Editing a minibinder against a Lachnospiraceae hydrolase

The starting design was a 91-residue minibinder that laid two helices and its N-terminal loop against L-2-amino-thiazoline-4-carboxylic acid hydrolase from Lachnospiraceae. All structures here were computed, and every binding change comes from a model's assessment of the predicted interface, not from measurement.

Target sequence: MSEERMGNERETQINRNAIGHRAAWMGLIYEEAVKAGMDIEDVMRKAIAKRGEKDGEKFRARCEDTSDLSSFREVFLDDLGMSTFDMEVDECTADDLKIQFHYCPLLAAWKDLGMDDGQCAKLCDIAMDGDRNIASAMGLKFDLNGAIAEGCATCRLHFHK

Starting binder: QPFTPEEVARTIESAIRRAQKVLERAAAMDSIDEAKFLLASGVQRFGDEAENYRKVLGARDDANDRSYDLLAELQQLIDQMRAMFEELERQ

Co-folded model of the target and the binder:
Amino acid sequence: MSEERMGNERETQINRNAIGHRAAWMGLIYEEAVKAGMDIEDVMRKAIAKRGEKDGEKFRARCEDTSDLSSFREVFLDDLGMSTFDMEVDECTADDLKIQFHYCPLLAAWKDLGMDDGQCAKLCDIAMDGDRNIASAMGLKFDLNGAIAEGCATCRLHFHK
Amino acid sequence: QPFTPEEVARTIESAIRRAQKVLERAAAMDSIDEAKFLLASGVQRFGDEAENYRKVLGARDDANDRSYDLLAELQQLIDQMRAMFEELERQ
């Protein structure tokens, strides 16, 4: 029987607040750049891609077996990450890892700033360059088969060979 | 890929199960402060999820009565979290 530890919900909320804070910076920087007539999307995607690549290299180094996506799942999804995004794993085999995110603290932060649906969808796709580059560093393909920011019920992430 | 009506309903059912666990855990906690924290976090999280589901259902021509019933059930659970939080606040 699982036990809720004293710190788990507090750690989740701290993590959501930290994610929301960086998401707010990301959104405001994007808005101010657009007002200034700057096309900042490519710069943002490059920066986030570099972060994703570094994260993916760390995950790859920790994988017990990089040819088995159940090994990737164990390093990519920890309890804190899963609770932070209210994640649900739909499938995990040697070839496929399918995850649904029921909650997105980044999107929550952008909505709090009053950003419209189009802005939120754009920022969400830019942020997904992180996951795209984690996948690339792992030698995997990545599909985003739905996103809350694009009007879907959940975010559907699919890592596969 | 668009979600089918059945997939939307299953998504809301998942949220209901997770919300029920929050209420059960909060009721079982010895610490009033930790129970209040768990409930407040749940109200925020599931409130955001429920609002998203309402938008998803409202934007569809094929939404079924079951999904609306499930959304109403989720909202009742959120209201229970809020009510429990308020009772603990008075202690």
């Amino acid at each position: 029987m699982s036990e809720e530890r004293m710190g788990n919900e507090r750690e989740t909320q701290i993590n959501r607040n930290a994610i929301g804070h960086r998401a707010a910076w990301m959104g405001l920087i994007y808005e101010e750049a657009v007002k200034a007539g700057m096309d900042i999307e490519d710069v943002m995607r490059k920066a986030i891609a570099k972060r994703g690549e570094k994260d993916g290299e760390k995950f790859r180094a920790r994988c017990e077996d990089t040819s088995d996506l159940s090994s990737f799942r164990e390093v990519f999804l920890d309890d804190l990450g899963m609770s932070t995004f209210d994640m649900e794993v739909d499938e995990c085999t040697a070839d496929d890892l399918k995850i649904q995110f029921h909650y997105c603290p980044l999107l929550a932060a952008w909505k709090d700033l009053g950003m419209d649906d189009g802005q939120c969808a754009k920022l969400c796709d830019i942020a997904m360059d992180g996951d795209r580059n984690i996948a690339s560093a792992m030698g995997l393909k990545f599909d985003l088969n739905g996103a809350i920011a694009e009007g879907c019920a959940t975010c559907r992430l699919h890592f596969h060979k | 890929q668009p979600f089918t009506p059945e997939e939307v309903a299953r998504t809301i059912e998942s949220a209901i199960r997770r919300a029920q666990k929050v209420l059960e855990r909060a009721a079982a906690m010895d610490s009033i402060d930790e129970a209040k924290f768990l409930l407040a976090s749940g109200v925020q999280r599931f409130g955001d999820e429920a609002e998203n589901y309402r938008k998803v259902l409202g934007a569809r021509d094929d939404a079924n009565d079951r999904s609306y019933d499930l959304l109403a059930e989720l909202q009742q659970l959120i209201d229970q979290m809020r009510a429990m939080f308020e009772e603990l606040e008075r202690q």

The binder's loop and first helix met the target around Cys152 to Arg156, Asp86, Glu88 and His102. Its second helix ran from the target's Glu9 and Arg10 past Tyr103 to Asp117. Edited residues below are always the binder's.

The first step changed Phe3 to Ser, Arg25 to Asp and Asn52 to Tyr. Loop residue Phe3 had rested on the target's Cys152, Ala153, Thr154 and Arg156. Arg25, in the first helix, grazed target Glu4, and Asn52, in the second, hydrogen-bonded to the backbone of target Cys152 and Ala153. The variant was predicted to weaken binding greatly. It could not be placed reliably, perhaps because two grips on one target loop changed at once.

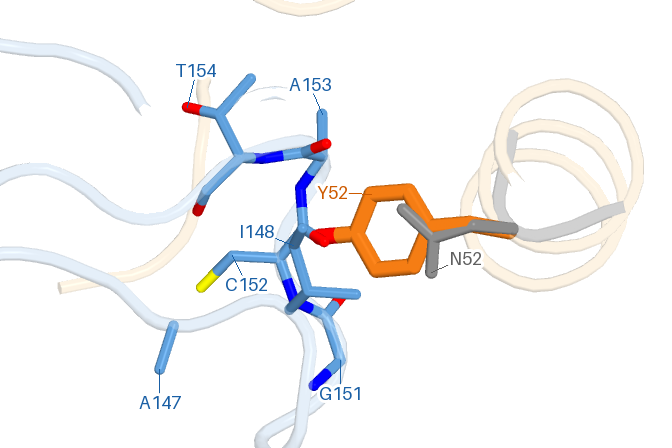
Asn52 to Tyr, overlaid on the starting pose near target Cys152 and Ala153, with the old side chain gray, the new one orange and target residues blue. Each close-up shows one of several predicted models, with close polar atoms joined by dashes; the discussion ignores those that don't recur across predictions.

Next came Gln1 to Lys and Glu49 to Leu. Gln1 had brushed target Asn145 and Arg156, while Glu49, in the second helix, lay against target His102 near the similarly charged Asp86. This pair was predicted to diminish binding. Lys1 gained contact with both its neighbors, but Leu49 hardly reached His102, and binder Asp48 left target Tyr103. Leucine may suit this polar patch poorly.

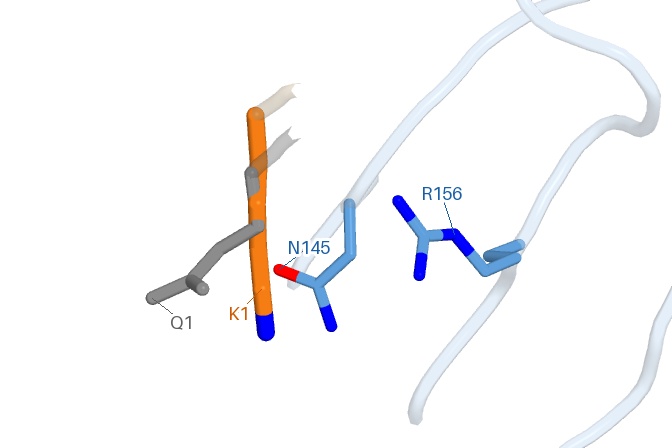
Gln1 to Lys beside target Asn145 and Arg156.

Step three, again from the start, changed Lys21 to Glu, at a first-helix position without a steady partner, and Glu49 to Gln beside target Asp86 and His102. It was expected to be a stronger binder and became the current lead. Glu21 only skimmed target Met6, while Gln49 hydrogen-bonded to Asp86 and lay against target Tyr103. The amide plausibly relieved repulsion while keeping the hydrogen bonding that leucine lacks.

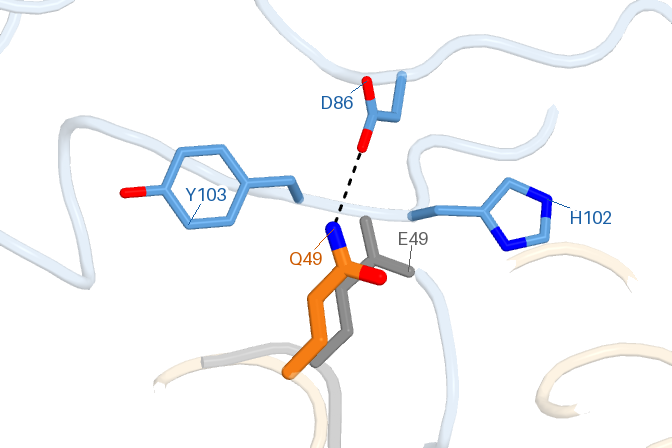
Glu49 to Gln with target Asp86, His102 and Tyr103.

Step four changed Gln1 to Asn at the loosely touching terminus, plus Pro5 to Ile and Ala15 to Asp, both first-helix positions without stable contacts. The trio was predicted to boost binding and was carried forward. Asn1 and Ile5 contributed little contact, but Asp15 hydrogen-bonded to target His102, and binder Gln49 reached that residue's backbone. These bonds may have outweighed placing Asp15 near the target's acidic Asp86.

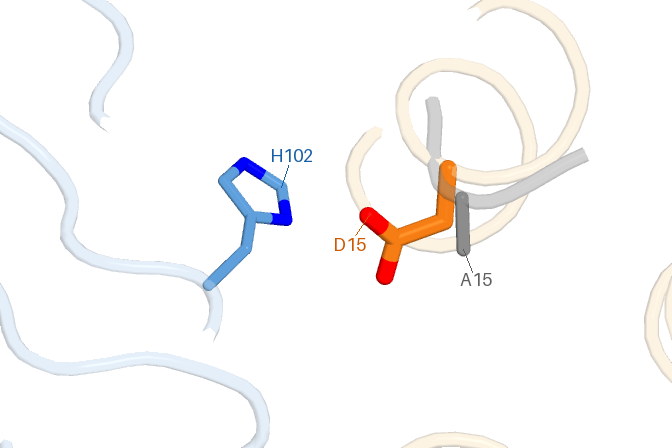
Ala15 to Asp next to target His102.

Step five tried Asp15 to Leu and Arg18 to Lys. Asp15 held target His102, and Arg18, one turn along, leaned on target Asp86 and His102 and bonded to the Met87 backbone. Predicted binding weakened. Lys18 formed a salt bridge with Asp86, but neither new residue engaged His102, which was probably the cost.

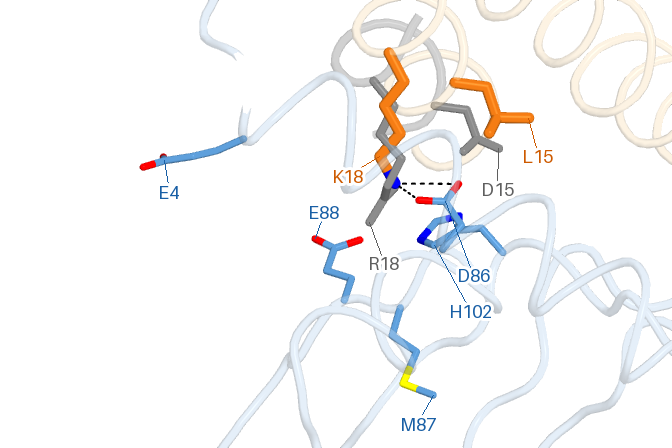
Arg18 to Lys and Asp15 to Leu near target Asp86, Met87 and His102.

Step six combined Thr11 to Ser, Phe37 to Met and Asn52 to Gly. First-helix Thr11 sat on target His102 and Thr154, second-helix Phe37 covered target Glu9, Arg10 and Gln13, and Asn52 held the target loop's backbone. A far weaker binder was expected. Ser11 and Met37 kept only glancing contacts and Gly52 had no steady one, so the loss was probably shared.

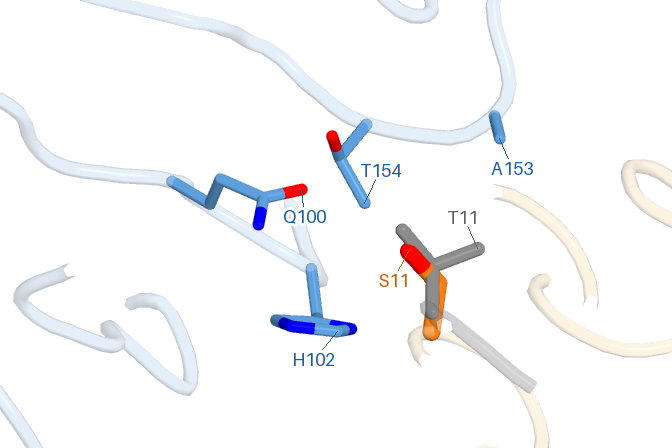
Thr11 to Ser near target Gln100, His102 and Thr154.

Step seven changed Asn1 to Met, where the terminus brushed target Gly151, and Phe3 to Tyr on the target's Cys152 to Arg156 patch. The pair was predicted to diminish binding sharply. Tyr3 added hydrogen bonds to target Thr154 and Arg156, but both it and binder Pro2 came off Cys152. The hydroxyl may have unsettled the loop's fit.

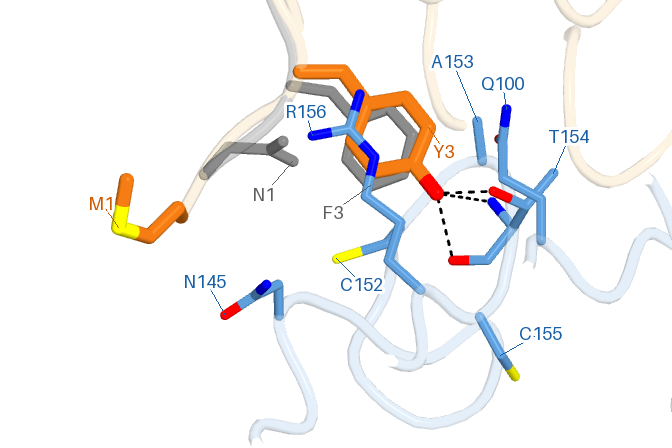
Phe3 to Tyr and Asn1 to Met around target Asn145, Cys152, Thr154 and Arg156.

Step eight made two second-helix edits, Arg45 to His and Val56 to Ala. Arg45 formed salt bridges with target Glu9 and Asp86 and lay against target Arg16 and Tyr103, whereas Val56 just skimmed the target loop near Cys152. This was predicted to weaken binding. His45 hydrogen-bonded to Arg16 but lost both bridges, as might be expected of a shorter, mostly neutral side chain.

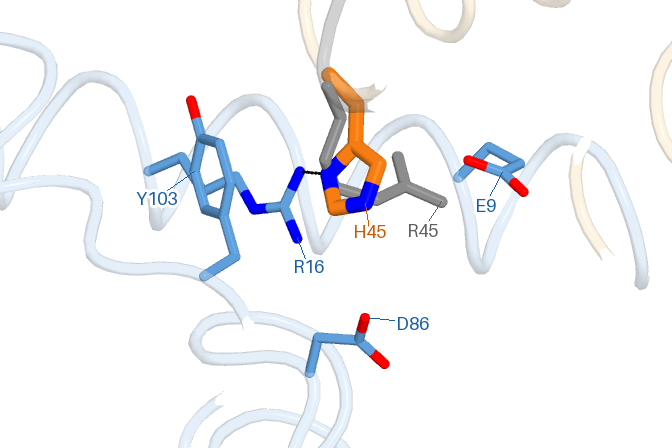
Arg45 to His among target Glu9, Arg16, Asp86 and Tyr103.

Step nine paired Phe3 to Tyr with Arg45 to Ser, altering both the ring on the target loop and the link to target Glu9 and Asp86. Predicted binding fell steeply. Tyr3 again made its hydrogen bonds, while Ser45 touched only target Tyr103. The missing salt bridges likely contributed.

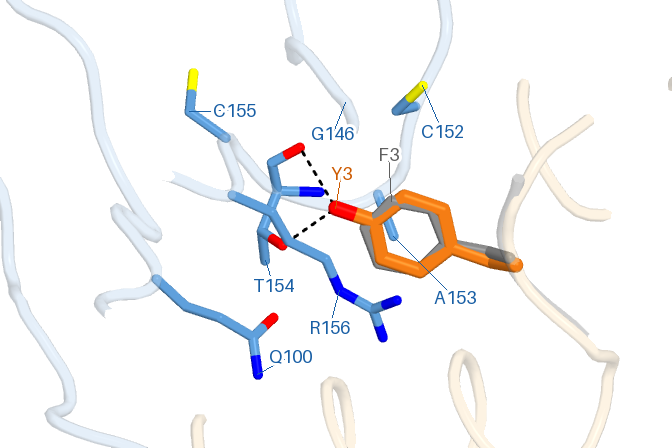
Phe3 to Tyr against target Cys152, Ala153, Thr154 and Arg156.

Step ten changed Phe3 to Tyr on the target loop, Phe37 to Trp over target Glu9, Arg10 and Gln13, and Val56 to Leu at the interface's edge. The result was expected to be a much weaker binder. Tyr3 kept the phenylalanine's contacts, Trp37 traded Glu9 for target Ile14, and Leu56 settled on target Ala153. However, binder Ser14 and Asp15 lost their bonds to target Glu88 and His102, suggesting that the added bulk shifted the first helix.

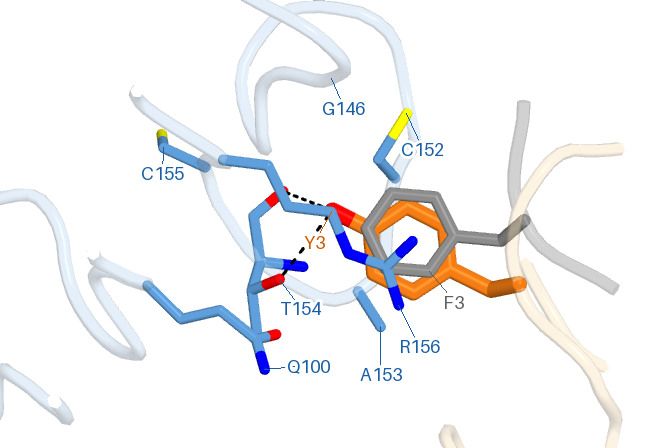
Phe3 to Tyr beside target Cys152, Thr154 and Arg156.

Step eleven changed Arg18 to Thr, which had contacted target Asp86, Met87 and His102, and Glu21 to Phe, which had grazed target Met1. The edits were predicted to weaken binding substantially. Thr18 turned to target Arg5 and Phe21 to target Ser2 and Met6, while binder Arg45 stopped resting on target Asp86 and Tyr103. Contact with the target's N-terminus apparently could not replace the central patch.

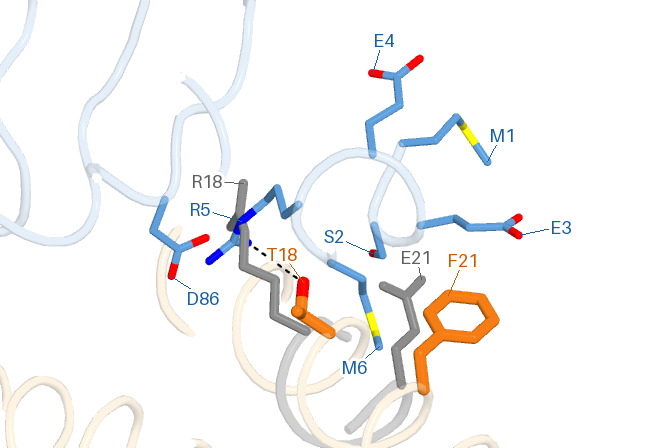
Arg18 to Thr and Glu21 to Phe near target Ser2, Arg5, Met6 and Asp86.

Step twelve changed Phe37 to Glu, on target Glu9, Arg10 and Gln13, and Arg45 to Asp, between target Glu9 and Asp86. They were predicted to diminish binding greatly. Glu37 paired with Arg10 and Asp45 with target Arg16, but these salt bridges probably did not repay the lost packing and the links to the target's acids.

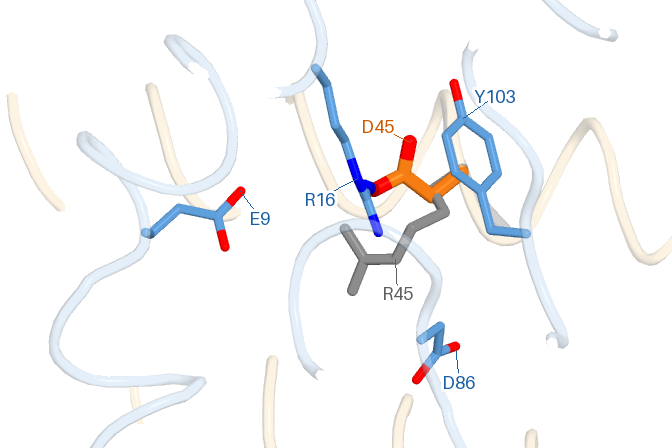
Arg45 to Asp with target Glu9, Arg16, Asp86 and Tyr103.

Step thirteen changed Phe37 to Leu on that same target helix and Glu51 to Ala, a second-helix position with no lasting contact. This was predicted to strengthen binding and became the current lead. Leu37 rested on target Arg10 alone, while binder Ser41 gained a bond to target Arg16 and binder Arg25 met target Arg5. Leucine may have let the helices settle differently, though alanine's preference for helices could also have helped.

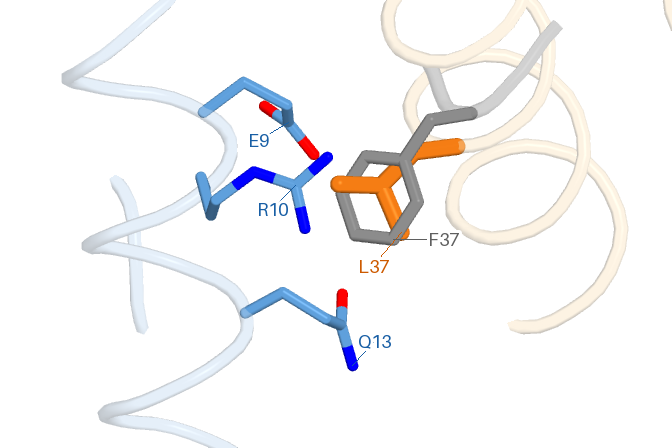
Phe37 to Leu near target Glu9, Arg10 and Gln13.

Step fourteen changed Glu7 to Asp in the first helix and Glu34 to Lys in the second. These had formed salt bridges with target Arg156 and Arg10, respectively. A much weaker binder was expected. Asp7 kept its bridge, whereas Lys34 left Arg10 for target Glu3, making the charge reversal the likelier cause.

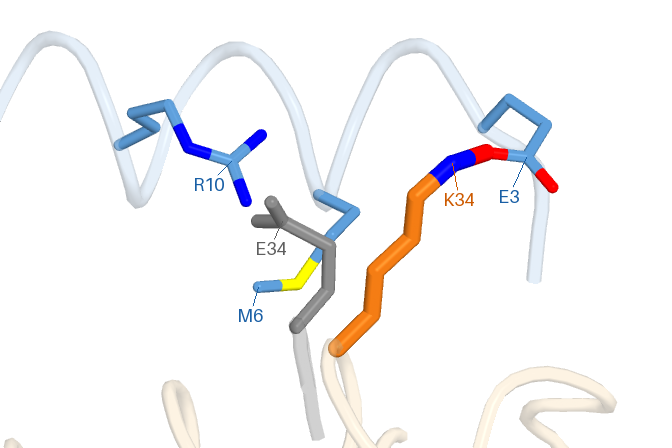
Glu34 to Lys near target Glu3, Met6 and Arg10.

Step fifteen changed Ser14 to Asp, which had hydrogen-bonded to target Glu88, and Leu37 to Ile, which had rested on target Arg10. Binding was predicted to weaken greatly. Asp14 set one acid against another and Ile37 made only faint contact, so either could have hurt.

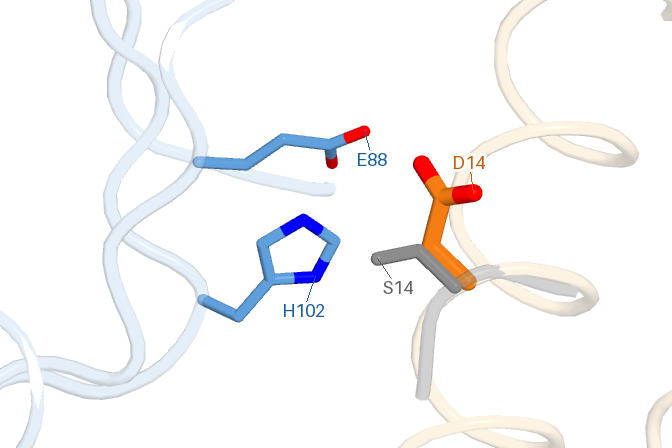
Ser14 to Asp beside target Glu88 and His102.

The best design came from step thirteen and carried Asn1, Ile5, Asp15, Glu21, Leu37, Gln49 and Ala51. It had a confidently modelled interface and was expected to be a far stronger binder than the start.

Final binder: NPFTIEEVARTIESDIRRAQEVLERAAAMDSIDEAKLLLASGVQRFGDQAANYRKVLGARDDANDRSYDLLAELQQLIDQMRAMFEELERQ

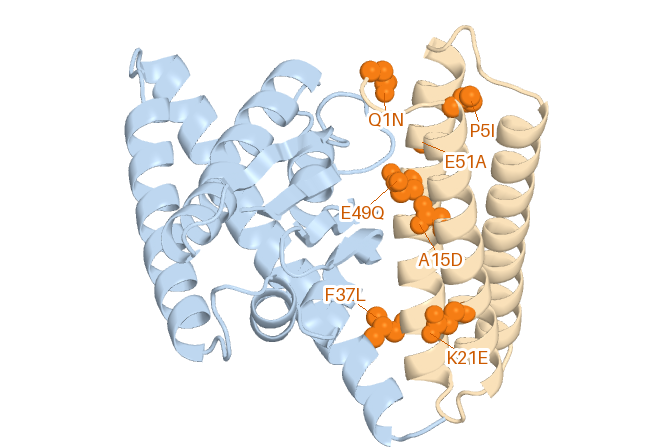
The final complex, with the target pale blue, the binder pale orange and changed side chains as orange spheres.

No edit was tested alone, so these preferences are inferences. On the target's Cys152 to Arg156 stretch, the predictions favor binder Phe3 for packing, Asn52 for backbone hydrogen bonds and an acid at 7. Around target Asp86, Glu88 and His102, they favor Thr11, a neutral hydrogen-bonding Ser14, Asp15 and Gln49, and long, positive arginines at 18 and 45. At target Arg10, they favor an acid at 34 and leucine at 37.

The predictions argue against tyrosine at 3 despite its extra hydrogen bonds, leucine at the polar positions 15 and 49, an acid facing target Glu88, and removing the positive charge at 45.